Engineer: The site on PurS, a phosphoribosylformylglycinamidine synthase subunit from Clostridia, mixes greasy side chains with charged ones. How does a nanobody cover the first kind while satisfying the second?

The target sequence is: MFEARIYISLKKGILDLEGKTVKHGLKSLGYDQVEDVKTGKYLVLTLSTADRSAAEQAVEEMCEKLLVNKVMEEYTFELREVEE

The starting nanobody is: QVQLQESGGGLVQAGGSLRLSCAASGYTVSDLSMGWYRQAPGKEREFVAAILRSGLTGYADSVKGRFTISRDNAKNTVYLQMNSLKPEDTAVYYCAAKDSGFPSSLYWGQGTQVTVSS

Predicted starting complex, target first:
């Protein structure tokens, strides 16, 4: 079995309206040292496969087909072998 | 399909006020993070204001205290009240909406011109 941890973020140059709003909120609470806020998404998948190479390919396909908008987002992932 | 329609732009003297509207169709505005961006000729599009799904609002430093973003769920519309307008506020104002699903989607209106004369 494999655990896949997938982190999805906005590509450089894509404006992050949530990040801008959170930055404003933090500065309003007195955290004026906040220079930038970027937001993202995080997934943890459990995969019933015995082969690391097959797990890597499956995660890449899932990201490309559904999870990630390649126009505005980018992703990285980590695989860790786990017991059932 | 999500469609965003801006209105309320125009010509105004410095110190004046305008209210921009962004009416949404094909999606409920309370389910989206929505905001306003602006672009002056020859410049990059810059953040102006946003209202998140939670109702949290945020503003660019250049407009804080002068502009107010609000949401009317009954009219499915987001507003930008612009007070104490300056010539530097002259730009095309764009409504934006983000659906942070899997995958994320970002929608833009066609823009409305705001011109502030000195």

Analyst: It sets CDR3 against the target's strands and nearby residues, while CDR1, CDR2 and the framework meet a helix. Every structure, gain, loss and tie here is a computational estimate, not a measurement. Numbering is sequential along each chain, not an antibody scheme.

Engineer: True or false: L106Y would outperform the starting design.

Analyst: True, as predicted. In CDR3, leucine touches only target Met72. Tyrosine also reaches Leu10, Asn69 and Glu73, hydrogen-bonding to the last, so a ring with a polar tip seems to suit this mixed patch. The mutant becomes the running best.

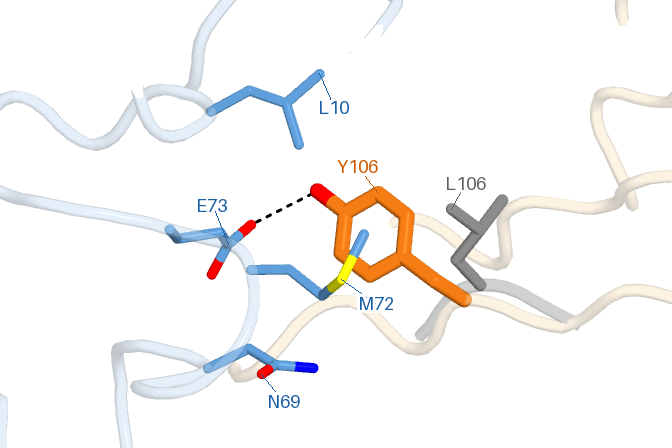
L106Y beside target Leu10, Asn69, Met72 and Glu73, with the old side chain gray, the new orange and the target's residues blue. Dashes in these pictures mark polar contacts in a single prediction; a bond that most other predictions lack is treated as absent in the text.

Engineer: Does S33A bring stronger binding than the running best?

Analyst: No, predicted binding weakens. The binder's Ser33, in CDR1, hydrogen-bonds to target Glu18. Alanine still touches it, but apparently offers nothing to replace that bond.

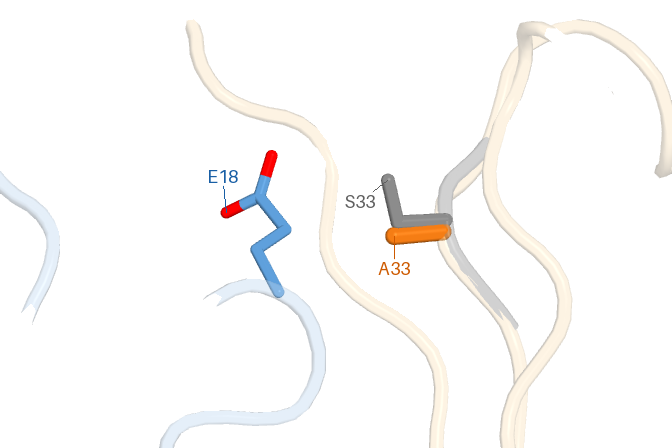
S33A beside target Glu18.

Engineer: Were the binder to carry G58E and F102L, how would it fare?

Analyst: Likely far worse, with no reliable pose. Before, Gly58 in CDR2 grazes target Thr21 and His24, and Phe102 in CDR3 rests on target Ile8, Lys41, Leu43 and Leu67. Either mutation could be responsible.

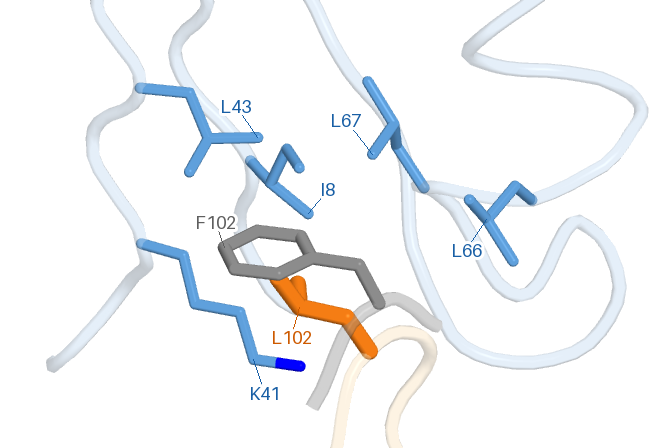
F102L near target Ile8, Lys41, Leu43, Leu66 and Leu67.

Engineer: Following T57N and P103G, how does the binder compare?

Analyst: It is predicted to bind far worse and cannot be placed confidently. Its Thr57, in CDR2, only skims the helix, whereas Pro103, in CDR3, sits against target Val68 and Asn69. This pair alone cannot assign blame.

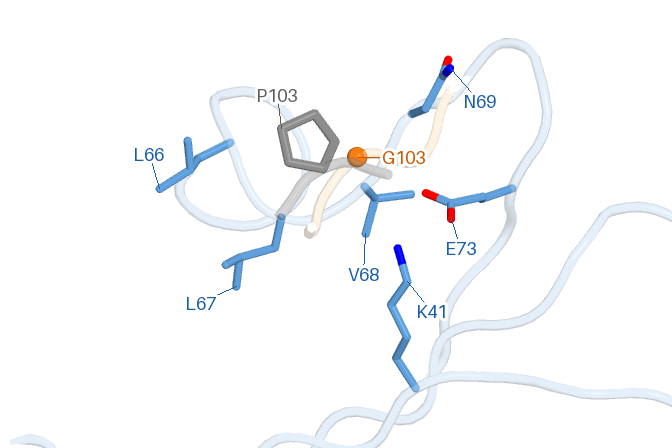
P103G near target Lys41, Leu67, Val68 and Asn69.

Engineer: Would you expect K98L to help engagement?

Analyst: No, it should hinder it. Lys98 in CDR3 forms a salt bridge with target Glu18. Leucine keeps contact but cannot pair with the charge, which probably explains the loss.

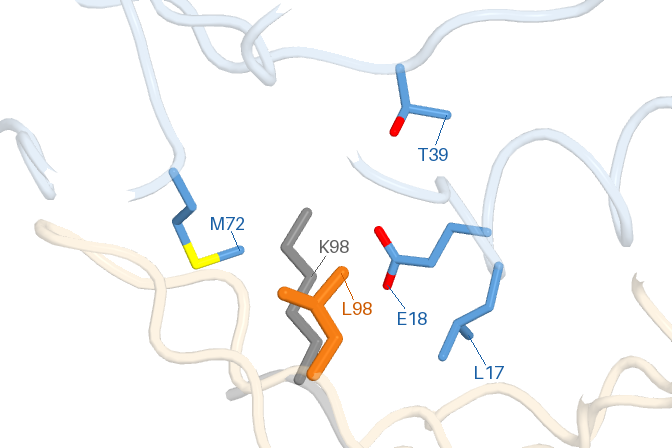
K98L near target Leu17, Glu18, Thr39 and Met72.

Engineer: Is binding impaired by S33K?

Analyst: Yes, in the prediction. Lysine trades serine's hydrogen bond for a salt bridge to target Glu18, so the contacts don't explain the drop. Perhaps a long cation fits poorly where the binder's Lys98 already serves that acid.

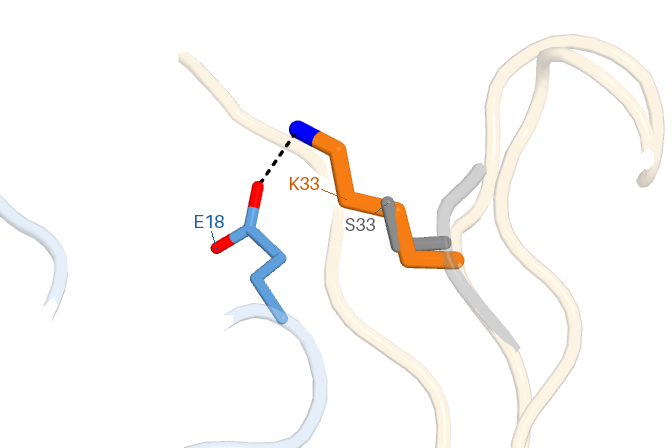
S33K beside target Glu18.

Engineer: True or false: P103G alone would outperform the running best.

Analyst: False, it is expected to underperform badly, without a credible pose. Glycine removes the ring that meets target Val68 and Asn69 and frees the backbone, so proline plausibly both packs and shapes CDR3. This mutation could account for the earlier result with T57N.

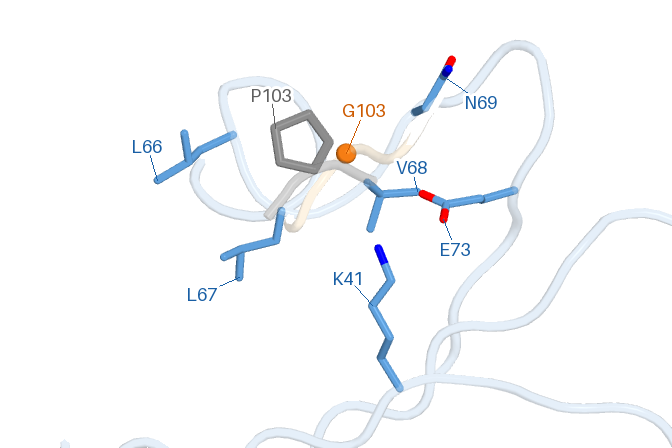
P103G near target Leu66, Val68, Asn69 and Glu73.

Engineer: Does G58Y with P103G strengthen binding?

Analyst: No, computed binding falls sharply, and the pose is again uncertain. Losing the proline does that unaided, so we learn little about tyrosine at binder position 58.

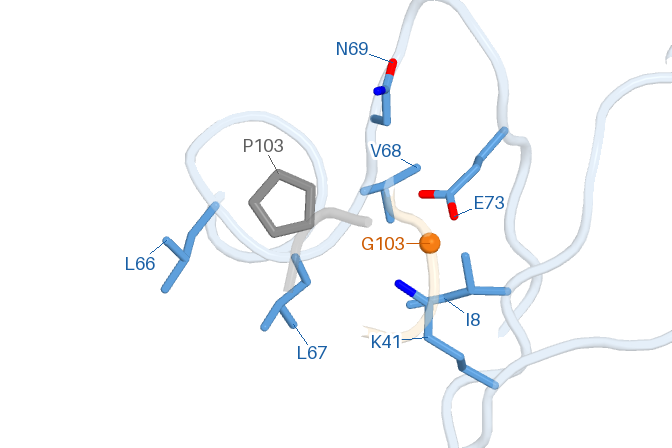
P103G near target Val68 and Asn69, with the mutant laid onto the earlier design's pose.

Engineer: How would a binder with S33Y and Y59H fare?

Analyst: Likely worse. Tyr33 touches target Glu18 without serine's hydrogen bond. In CDR2, Tyr59 lies against target His24 and makes a backbone hydrogen bond to it, while histidine hardly reaches it. The framework's Tyr37 also loses contacts, and the two mutations' effects can't be separated.

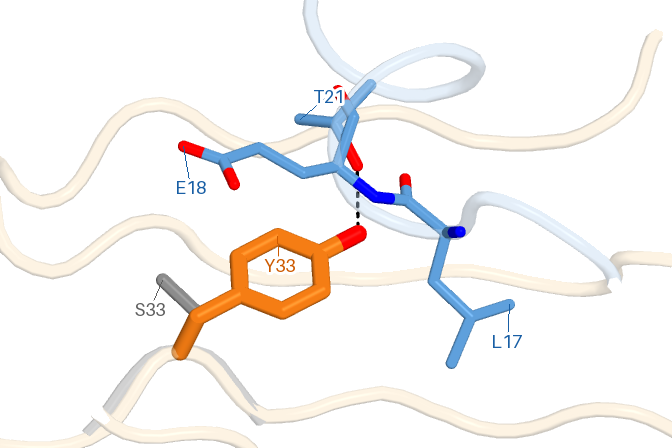
S33Y near target Leu17, Glu18 and Thr21.

Engineer: Following L56F and F102S, how does it compare?

Analyst: Far worse, by prediction. Phe56 in CDR2 keeps leucine's contact with target Thr21 and adds Gly25. Ser102 hydrogen-bonds to target Lys41 but gives up all the ring's packing. I suspect that loss dominates, though it isn't isolated.

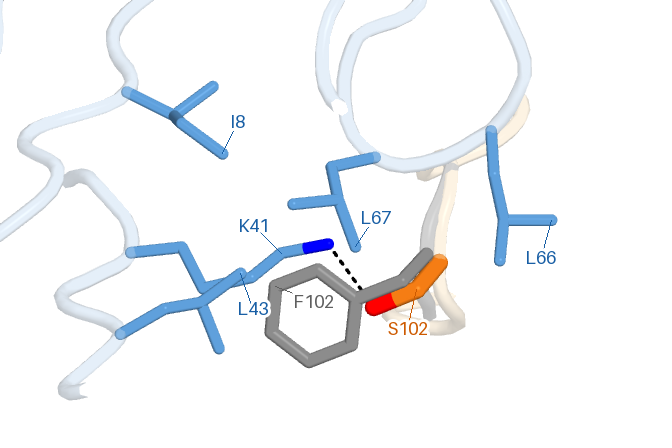
F102S near target Ile8, Lys41, Leu43, Leu66 and Leu67.

Engineer: Would you expect Y59W to help?

Analyst: No, modelled engagement seems unaffected. Tryptophan still leans on target His24, though the backbone hydrogen bond goes. Either large aromatic appears adequate, and the running best keeps tyrosine.

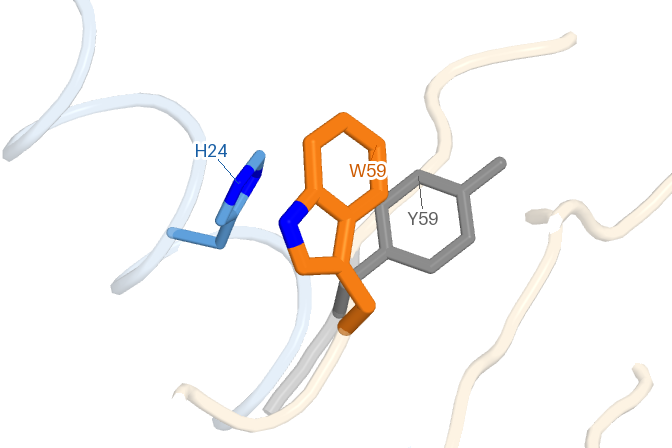
Y59W beside target His24.

Engineer: Is binding impaired by G35P?

Analyst: Yes, the predicted loss is large. Gly35 in CDR1 only brushes target Leu17. Proline presses on it, but the binder's Tyr37 loses its packing there and its hydrogen bond to target Leu15's backbone. Proline may distort the strand that positions Tyr37.

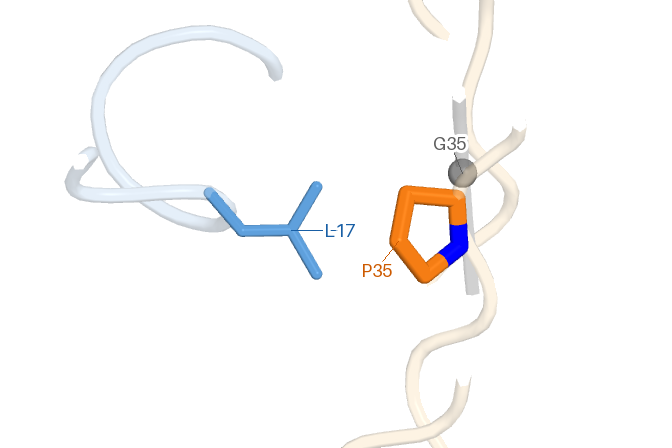
G35P beside target Leu17.

Engineer: True or false: G58A with K98R would outperform the running best.

Analyst: False, it should do far worse, and no dependable pose emerges. Arginine keeps the charge that pairs with target Glu18 but is bulkier, and alanine adds a methyl close to the helix. Every mutant replacing the binder's Gly58 fares badly, but each carries another mutation, so the cause stays open.

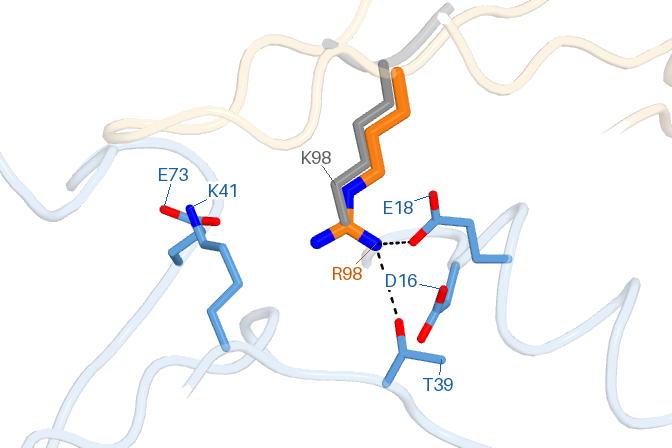
K98R near target Asp16, Glu18, Thr39, Lys41 and Glu73.

Engineer: Does S33V with F102Y bring stronger binding?

Analyst: Yes, stronger binding is predicted, and both carry forward into the running best. Val33 drops the hydrogen bond but packs on target Leu17 as well as Glu18, which alanine, lysine and tyrosine do not. Tyr102 retains target Lys41, Leu43 and Leu67, losing Ile8. Meanwhile the binder's Ser104 loses its bond to target Glu73. Compact hydrophobic bulk at 33 may help, but neither mutation can claim sole credit.

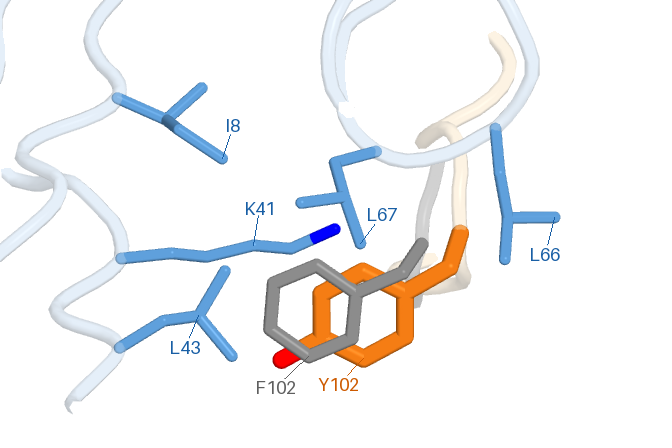
F102Y near target Ile8, Lys41, Leu43, Leu66 and Leu67.

Engineer: Were it to carry Y102G, how would it fare?

Analyst: Likely far worse. Only a backbone hydrogen bond to target Lys41 remains at that position, and the packing on Leu43 and Leu67 disappears. The binder's Pro103 also leaves target Val68. This single mutation suggests the ring anchors the loop.

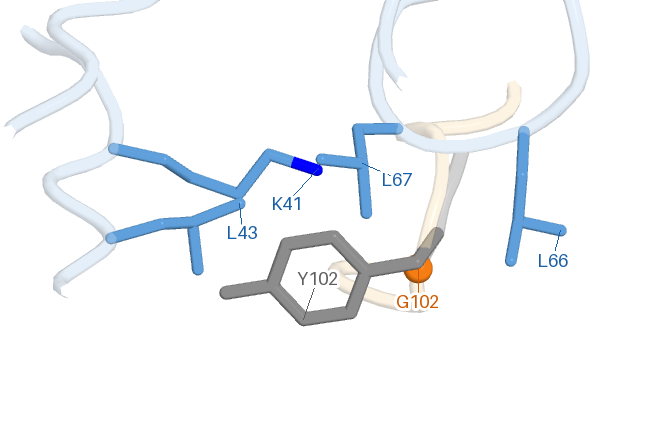
Y102G near target Lys41, Leu43, Leu66 and Leu67.

Engineer: Following A50G and S104N, how does it compare?

Analyst: It is predicted to bind better, making this pair part of the running best. In CDR3, Asn104 keeps serine's bonds to target Lys41 and Asn69 and regains Glu73, plausibly because an amide both donates and accepts. Gly50 in CDR2 gives up alanine's packing on target Leu17, while the framework gains contacts with target Leu15, Leu17 and Thr21. Each mutation's share is unknown.

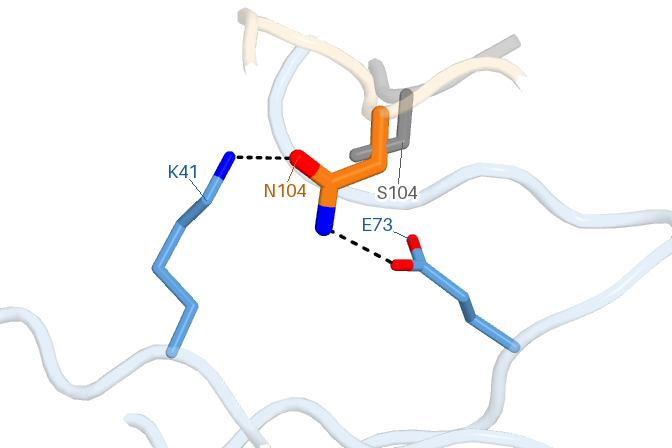
S104N beside target Lys41 and Glu73.

Engineer: Would you expect Y102L with Y106L to help?

Analyst: No, it should hinder engagement greatly. Leu102 keeps most of the ring's partners but loses target Leu66. Leu106 retreats to target Met72, giving up Leu10 and the Glu73 bond. That reverses an earlier gain, so position 102 needn't bear all the blame.

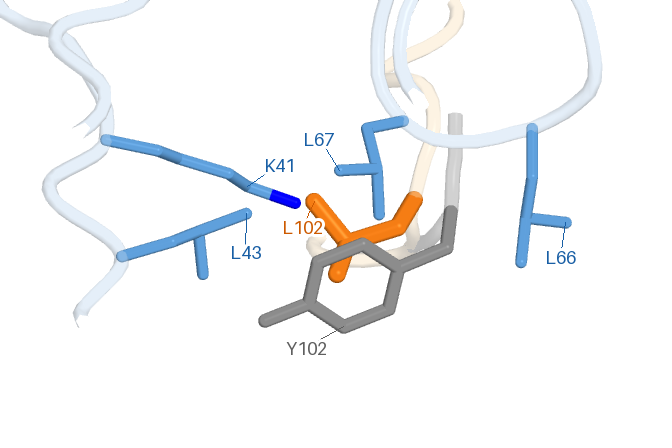
Y102L near target Lys41, Leu43, Leu66 and Leu67.

Engineer: Is binding impaired by L56V with Y102E?

Analyst: Yes, as modelled. The binder's Val56, like leucine, makes only glancing contact with the helix. Glu102 forms a salt bridge with target Lys41 and keeps Leu67, but leaves Leu43 and Leu66. The charge pair probably cannot repay that lost packing, though valine may contribute.

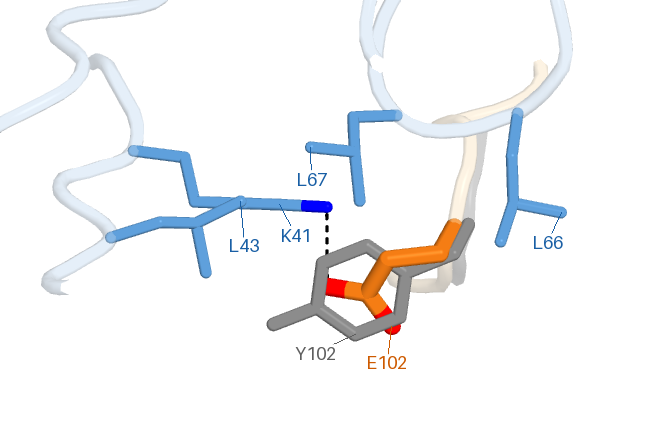
Y102E near target Lys41, Leu43, Leu66 and Leu67.

Engineer: Which design is best overall?

Analyst: The one carrying S33V, A50G, F102Y, S104N and L106Y. It is predicted to bind far better than the start, with a confidently modelled interface.

Its sequence is: QVQLQESGGGLVQAGGSLRLSCAASGYTVSDLVMGWYRQAPGKEREFVAGILRSGLTGYADSVKGRFTISRDNAKNTVYLQMNSLKPEDTAVYYCAAKDSGYPNSYYWGQGTQVTVSS

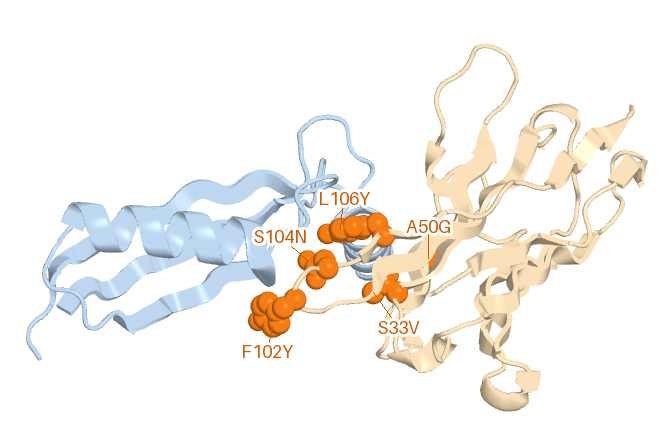
The final complex, with the target pale blue, the binder pale orange and side chains differing from the start as orange spheres.

Engineer: So what does this target want from a binder?

Analyst: The predictions favor a CDR3 with an aromatic at 102 over target Lys41, Leu43 and Leu67, proline at 103 against Val68 and Asn69, and tyrosine at 106 reaching Leu10, Met72 and Glu73. Asparagine at 104 suits the neighboring polar groups, though it appears only alongside Gly50.

Along the helix, they favor binder Lys98 paired with target Glu18, a compact residue such as valine at 33, and a large aromatic at 59 against target His24. In the framework, Tyr37 and Phe47 cover target Leu17, and Asp61 pairs with target Lys27.

They disfavor glycine at 103, proline at 35, leucine at 98, alanine or lysine at 33 and, more tentatively, replacing Gly58. They also caution against trading the ring at 102 for a small or charged residue, even one that gains a polar contact.